# Side-chain edits in a nanobody directed at the protease Prp

The target was Prp from Lactobacillales, a cysteine protease that processes a ribosomal protein. The site lay mainly on its β-strands, where charged side chains surround a pair of tyrosines.

Target sequence: MIKVQFKENQDKHFVSMEISGHAMAGDYGEDVVCAGVSALSIALVNNLERMAGIQALVESDPEAGYLYVELPRELTAEQRALVDILFEQCQLALKEDIASNYPDYVQYVQG

Starting nanobody: DVQLQASGGGSVQAGGSLRLSCVASQNIDIFPFMGWYRQVPGSQRERVALISDIGEVYAGSVEGRFTISRDNAKNSIYLQMNNLKPEDSAVYYCRAYGSGDYWGQGTQVTVSS

In silico complex, binder last:
């Protein structure tokens, strides 16, 4: 079971994304879902740097399927606006497009 | 500022057990994750176990032998180490991440063959 959680601060801005149980190998149905989760999560990390110019904190263990991404506390208004869009896109995709359709494989955990 | 106090290390023969404790100076529910790391002199510090609200992660070398747990009421995490091997000998550090990156002072574990 892959678990996904997003957290927000008091102002409703994203702070972090956490994924646990992100397996790199599995059975037939699990392989497709794991690939989707990996692509979305890796794209988020890379696009924070590419598009917003920020370095997030990343704690990862690919063998154990663990990924934690935390935003810097200090962001410019321009960075904050773009980061909120990038995080929301990833959050909606993981929640509405993956977890909702594959509940046996992915659980979205409320923040 | 957050302080972490690790304890429970010691000497044990192979096959034995130890339980490490780490007490934080404030509520641990503010930390996205906490964990145990270990270091042998001359090597990099390696992750042994990690605990968060959504899961537990173990290094492959300790999976099935070690168990991480968390007690929010006592502001503590624990590492139950069973079937210890000489390769597990190291200084064990607890870590908490949140609003900063905090490390305990470490506790020595020595496993004799």
């Amino acid at each position: 079971m892959i678990k996904v959680q997003f957290k927000e601060n008091q102002d409703k801005h994203f702070v972090s994304m956490e994924i646990s149980g992100h397996a790199m190998a599995g059975d037939y149905g699990e392989d497709v879902v794991c690939a989707g989760v990996s692509a979305l999560s890796i794209a988020l990390v890379n696009n924070l740097e590419r598009m917003a110019g920020i370095q997030a904190l990343v704690e990862s263990d690919p063998e154990a399927g663990y990924l934690y991404v935390e935003l810097p506390r200090e962001l410019t208004a321009e960075q904050r606006a773009l980061v909120d869009i990038l995080f929301e896109q990833c959050q909606l995709a993981l929640k509405e497009d993956i977890a909702s359709n594959y509940p046996d494989y992915v659980q979205y955990v409320q923040g | 500022d957050v302080q972490l106090q690790a304890s429970g290390g010691g000497s044990v023969q192979a096959g034995g057990s130890l339980r490490l404790s780490c007490v934080a100076s404030q509520n641990i529910d503010i930390f996205p994750f906490m964990g145990w790391y270990r270091q042998v002199p001359g090597s990099q510090r390696e992750r042994v176990a990690l605990i968060s609200d959504i899961g537990e992660v173990y290094a492959g070398s300790v999976e099935g032998r070690f168990t991480i747990s968390r007690d929010n009421a006592k502001n503590s995490i624990y590492l139950q180490m069973n079937n210890l091997k000489p390769e597990d000998s190291a200084v064990y550090y607890c870590r908490a991440y949140g609003s900063g990156d905090y490390w305990g002072q470490g506790t020595q574990v020595t496993v004799s063959s």

All structures and binding effects described here are computed predictions, not measurements. Numbering runs sequentially along each chain, without an antibody scheme.

In the starting model, the binder's CDR2 met target K7, E18, Y66 and neighbouring strand residues, while CDR1 and CDR3 lay against target Y68. Framework Y37 and R47, with CDR3 R95, engaged target E59, and R47 also reached target D61. Each mutant was built from and compared with the reference, the best design up to that point.

## D53Y

D53Y in CDR2 gave a much poorer predicted binder. The aspartate had formed a salt bridge with target K7, and without it no reliable pose emerged. A bulky, neutral tyrosine presumably could not replace that charge pairing.

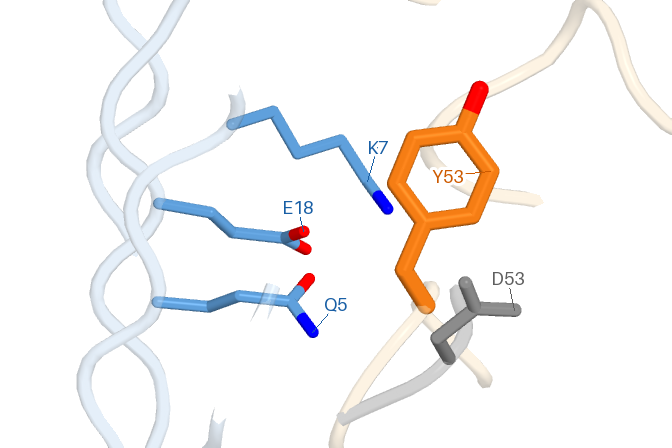
D53Y near target Q5, K7 and E18, with the old side chain gray, the new one orange and target residues blue. In every panel, a dashed line is a polar contact in that particular model; some don't hold up in repeat predictions, and the text doesn't count them.

## L50E, S52K and G55Y

With L50E, S52K and G55Y in CDR2, the mutant ranked far lower and could not be placed confidently. L50 had rested against target Y66, S52 had hydrogen-bonded to target E18, and G55 had grazed target S20. Added charge or bulk may have been responsible, but the edits were not separated.

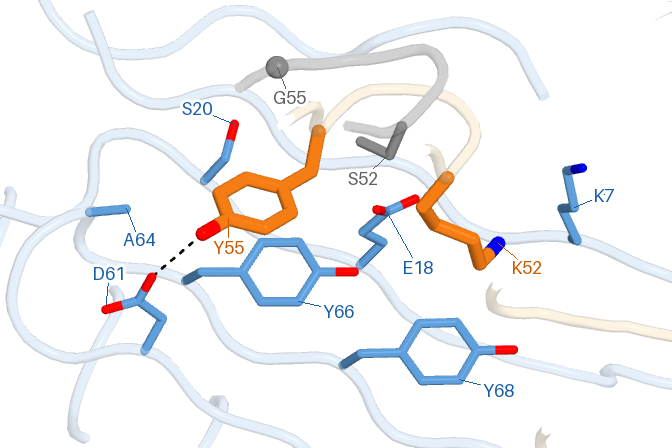
G55Y and S52K near target E18, S20 and Y66.

## S52N

S52N alone was predicted to be severely damaging, leaving the pose uncertain. Asparagine can also donate hydrogen bonds, so the contact with target E18 probably depended on the short reach of serine's hydroxyl.

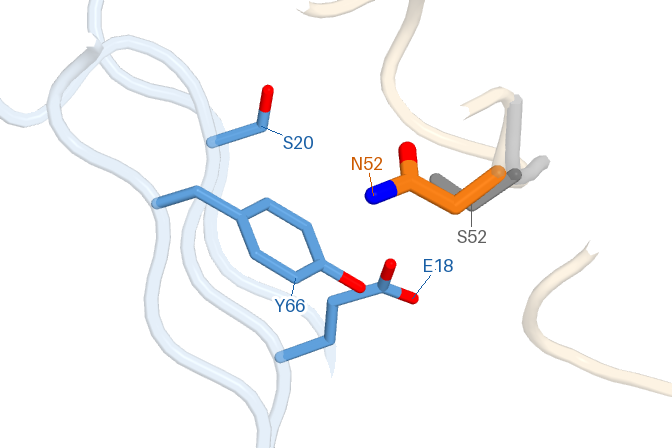
S52N, overlaid on the earlier pose, near target E18, S20 and Y66.

## F33E, S52V and G55H

The combination F33E, S52V and G55H ranked far lower, with no dependable pose. CDR1 F33 had contacted target E59 and Y68, so glutamate there risked repulsion from E59. Valine also lacked the hydroxyl that had bonded to target E18, and histidine enlarged position 55.

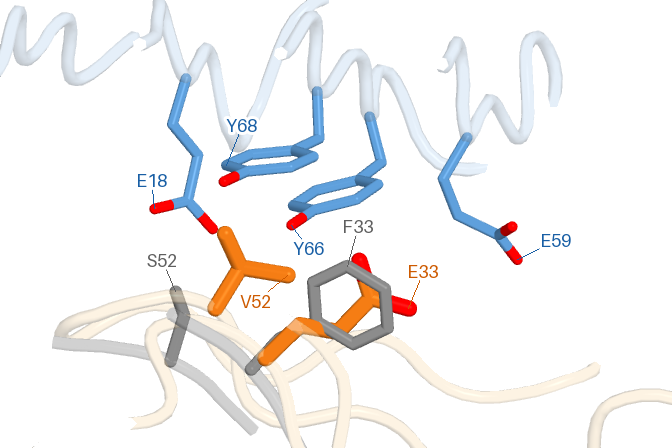
F33E and S52V, overlaid on the earlier pose, near target E18, E59 and Y68.

## I54Q and S99Q

I54Q with S99Q was predicted to be very harmful, and the binder's placement became uncertain. CDR2 I54 had nestled among target K3, Q5, E18, I19, S20 and V109, whereas CDR3 S99 only brushed target R73. Losing the hydrophobic isoleucine seemed the likelier cause.

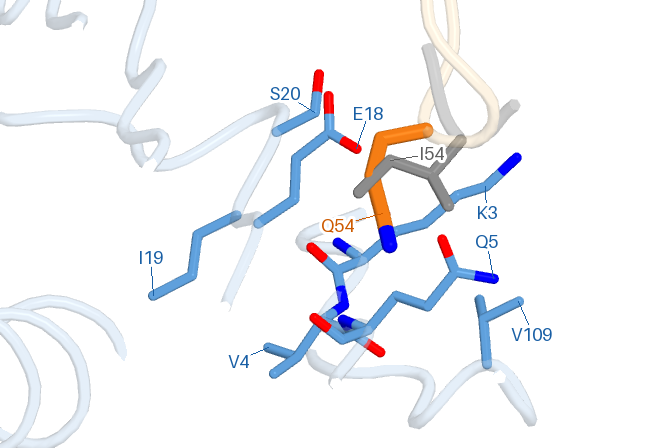
I54Q, overlaid on the earlier pose, near target K3, Q5, E18 and V109.

## F33I, Y97Q and G100L

F33I, Y97Q and G100L together gave a better predicted binder, which became the reference. I33 kept contact with target Y68 but no longer touched E59. In CDR3, Y97 had lain against target L57 and Y68, whereas Q97 hydrogen-bonded to target E59. Position 100 made no steady contact before or after, but the S99 backbone gained a hydrogen bond to target E70. The new polar contacts may explain the gain, although no single edit could be credited.

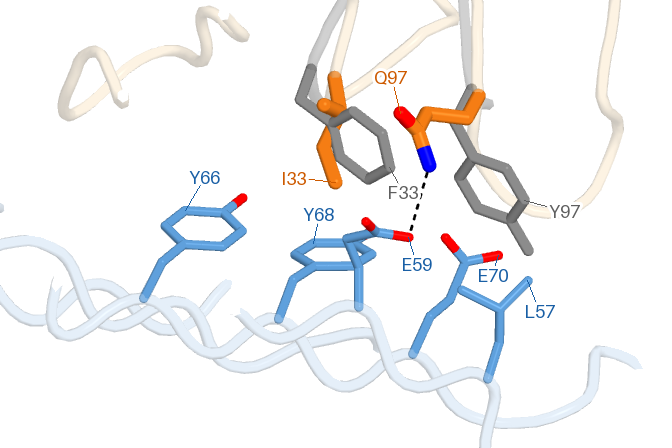
F33I and Y97Q near target L57, E59 and Y68.

## G55K and S99T

The mutant carrying G55K and S99T ranked far lower and lacked a trustworthy pose. G55 had only skimmed target S20, and S99 had bonded to target E70 through its backbone. Threonine could in principle keep that bond, which cast suspicion on the long, charged lysine.

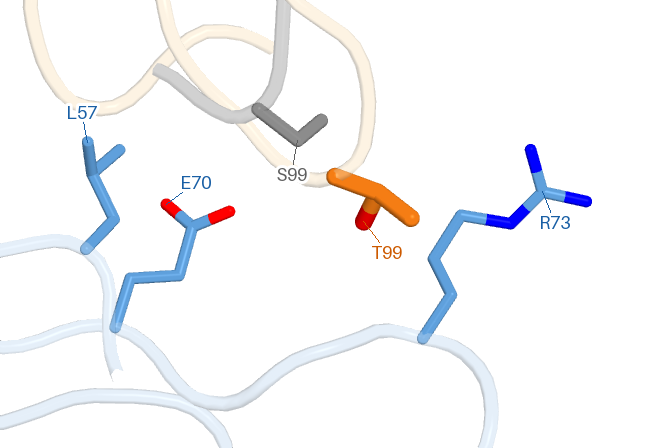
S99T near target L57, E70 and R73.

## I33R, I54W and R95Y

I33R, I54W and R95Y were jointly predicted to be highly damaging, and no clear pose remained. Arginine replaced a hydrophobic contact with target Y68, and tryptophan may have overfilled the space beside target K3 and Q5. R95Y removed a positive charge near target E59, which this reference's R95 touched only lightly.

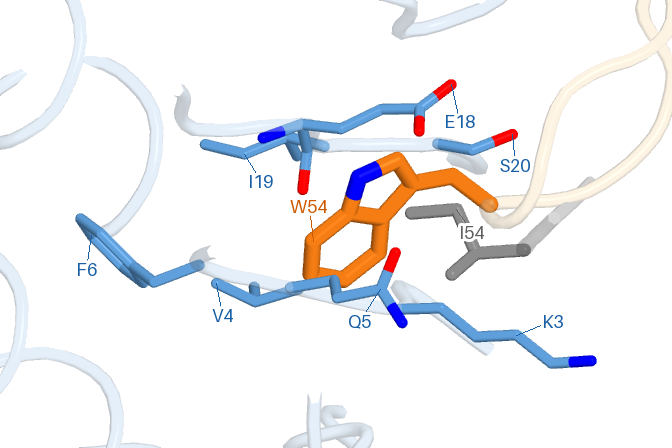
I54W, overlaid on the earlier pose, near target K3, Q5 and E18.

## D53L and I54G

D53L with I54G made a far poorer predicted binder that could not be positioned reliably. Leucine could not form the salt bridge to target K7, and glycine left no side chain to lie across the target's strands.

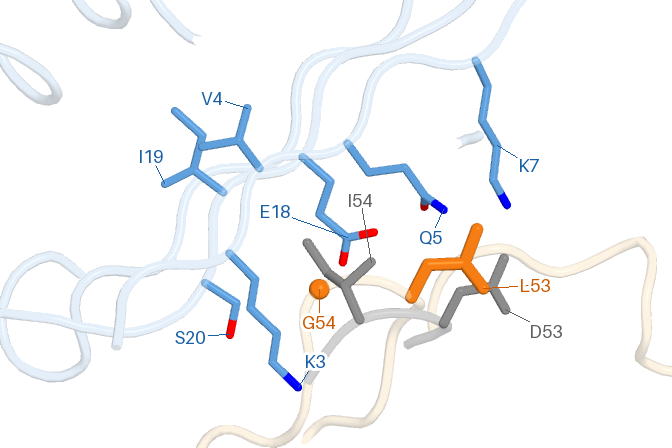
I54G and D53L, overlaid on the earlier pose, near target Q5, K7 and E18.

## D53L and G98S

Paired with G98S, D53L again ranked far lower, without a credible pose. CDR3 G98 had made only glancing contact with target L57 and E70. The missing charge opposite target K7 offered the simpler explanation, although the serine may have contributed.

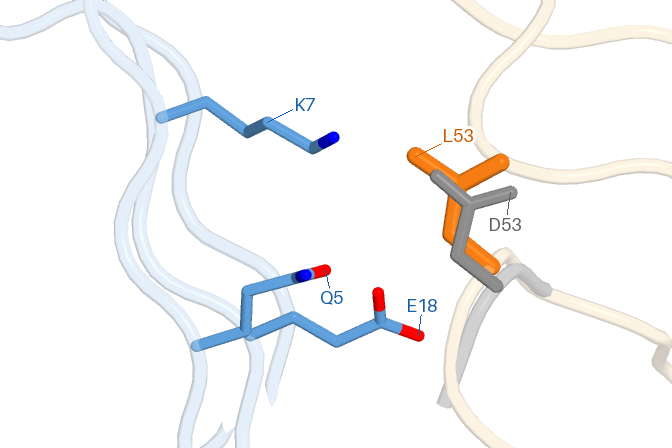
D53L near target Q5, K7 and E18.

## I33F and S99Y

With I33F and S99Y, the modelled interaction became much weaker. F33 touched target E59 again, as well as Y68, while Y99 lay against target E70 and P72 in place of the backbone hydrogen bond. R47 gained packing against target D61, but its salt bridge to E59 disappeared, as did the Q97 hydrogen bond. The returning phenylalanine may have disturbed these contacts around target E59.

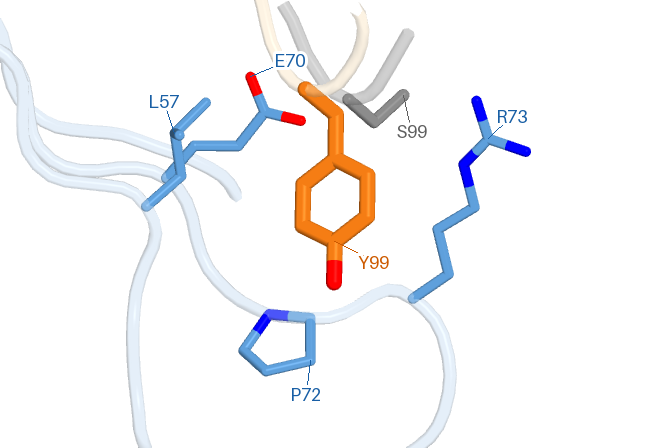
S99Y near target E70, P72 and R73.

## S99G

S99G was predicted to be harmless but brought no advantage, so the reference stayed. Glycine kept the backbone hydrogen bond to target E70, suggesting that the serine side chain contributed little.

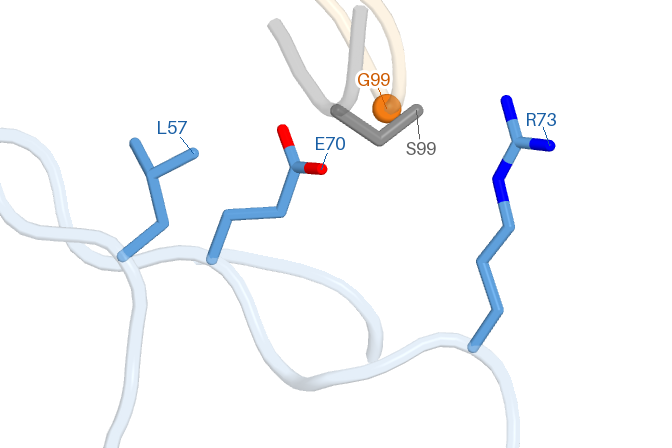
S99G near target L57, E70 and R73.

## S99P

The S99P mutant ranked lower. The bond to target E70 was lost, leaving a faint contact with target R73. Proline lacks an amide hydrogen and restricts the backbone, and either property might have unsettled the loop.

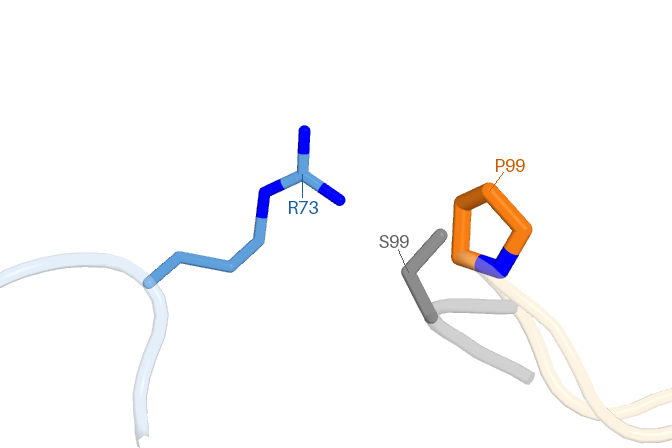
S99P near target R73, with the old binder overlaid on the new pose.

## P32V

P32V in CDR1 was predicted to be advantageous and was carried into the reference. Proline had touched target Y68, while valine reached both Y68 and K7. In CDR3, the G98 backbone gained a hydrogen bond to target E70, and L100 settled against target R73. A branched hydrophobic side chain on a freer backbone may have seated the binder better.

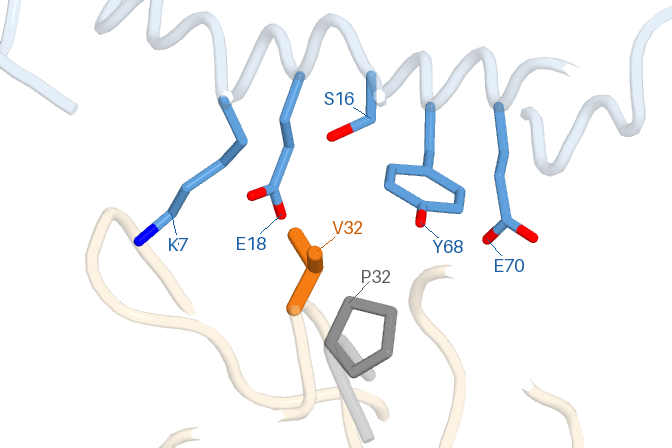
P32V near target K7, E18 and Y68.

## L100D

L100D was predicted to be tolerated, ranking about level with the reference, which was retained. Leucine had leaned on target R73, whereas aspartate scarcely reached it and formed no salt bridge. This contact appeared to matter little.

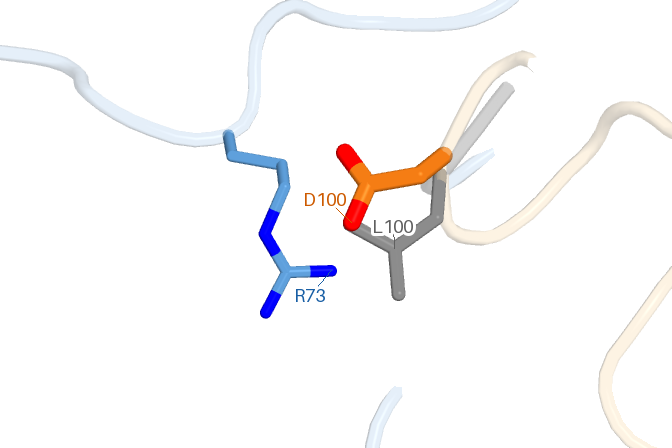
L100D near target R73.

## V32L, I33V and I54Y

V32L, I33V and I54Y produced a much poorer predicted binder with an unresolved pose. The CDR1 edits resized side chains contacting target Y68. The more drastic change put an aromatic ring where I54 had fitted between target K3, Q5 and E18, although its effect was not isolated.

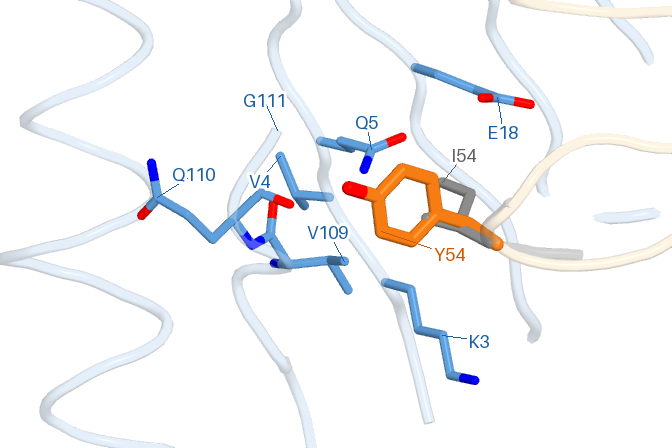
I54Y, overlaid on the earlier pose, near target K3, Q5, E18 and V109.

## D53S, V57L and S99P

After D53S, V57L and S99P, the modelled interaction was far weaker. S53 hydrogen-bonded to target Q5 instead of pairing with K7, and P99 traded the bond to target E70 for contact with V15. The new CDR2 leucine touched target D61 and Y66, as valine had. However, R47 lost its salt bridge to target D61, and L50 lost contact with target Y66. Several losses probably added up.

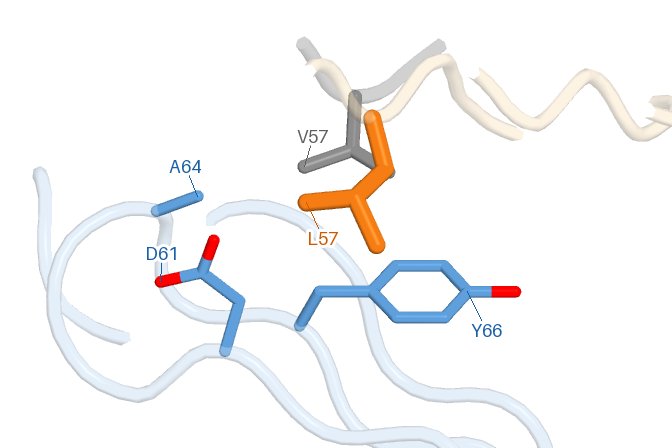
V57L near target D61, A64 and Y66.

## V32A and S52R

V32A with S52R ranked far lower and yielded no convincing pose. Alanine offered less surface to target K7 and Y68. Arginine complemented target E18 in charge but was probably too long for the space serine had occupied.

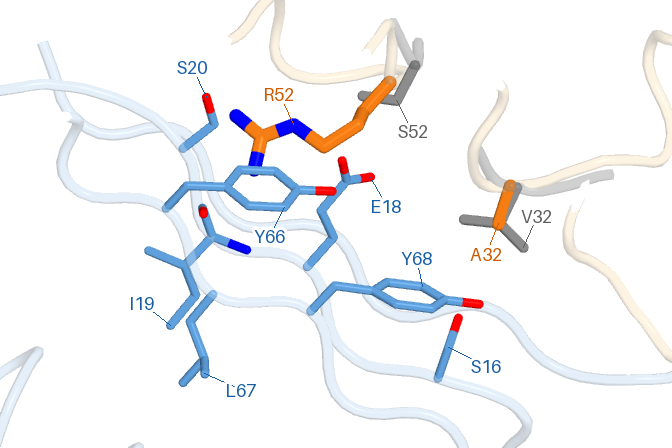
V32A and S52R, overlaid on the earlier pose, near target E18, Y66 and Y68.

## G55A and S99Y

G55A with S99Y was predicted to be helpful and became the reference. G55 had no steady contact in the preceding reference, whereas alanine's methyl group met target Y66. Y99 gave up the backbone bond to target E70 and only grazed R73, and I54 lost contact with target S20. The added packing at position 55 was a plausible but unisolated cause. Tyrosine at 99 was evidently acceptable here, despite its earlier poor showing alongside I33F.

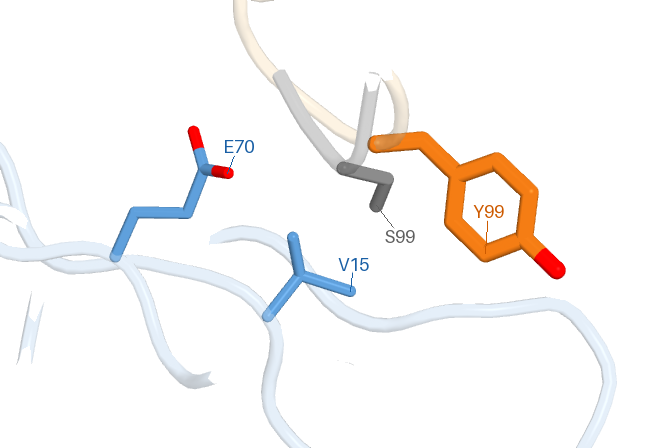
S99Y near target V15 and E70.

## The resulting design

That mutant was the best overall, carrying P32V, F33I, G55A, Y97Q, S99Y and G100L. It ranked far above the start, with a confidently predicted interface.

Final nanobody: DVQLQASGGGSVQAGGSLRLSCVASQNIDIFVIMGWYRQVPGSQRERVALISDIAEVYAGSVEGRFTISRDNAKNSIYLQMNNLKPEDSAVYYCRAQGYLDYWGQGTQVTVSS

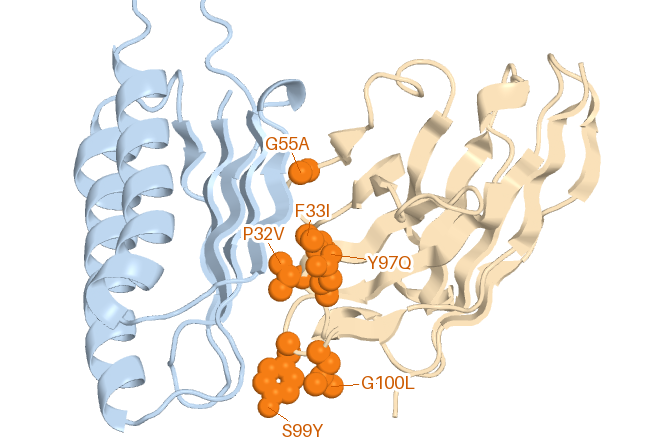
The final complex, with the target pale blue, the binder pale orange and side chains that differ from the start as orange spheres.

## What the target wants from a binder

The predictions favor a closely fitted CDR2: a small hydroxyl at 52 for target E18, an aspartate at 53 for target K7, and an isoleucine at 54 across the strands. Every mutant altering these positions ranked far lower, although position 54 was never changed alone. Target Y66 and Y68 appear to suit modest aliphatic side chains, namely L50, A55 and V57 for the former and V32 and I33 for the latter.

The best model surrounded acidic target E59 with positive charges and hydrogen-bond donors from Y37, R47, R95 and Q97. R47 also paired with target D61, and the G98 backbone bonded to target E70. Y37 and R47 were never edited, so their importance is inferred from contacts alone.

Binder positions 99 and 100 were more permissive. The predictions argue against proline at 99, a larger residue at 52 and loss of the charge at 53. On the weaker evidence of combined edits, they also disfavor bulky or charged residues at 33 and 55.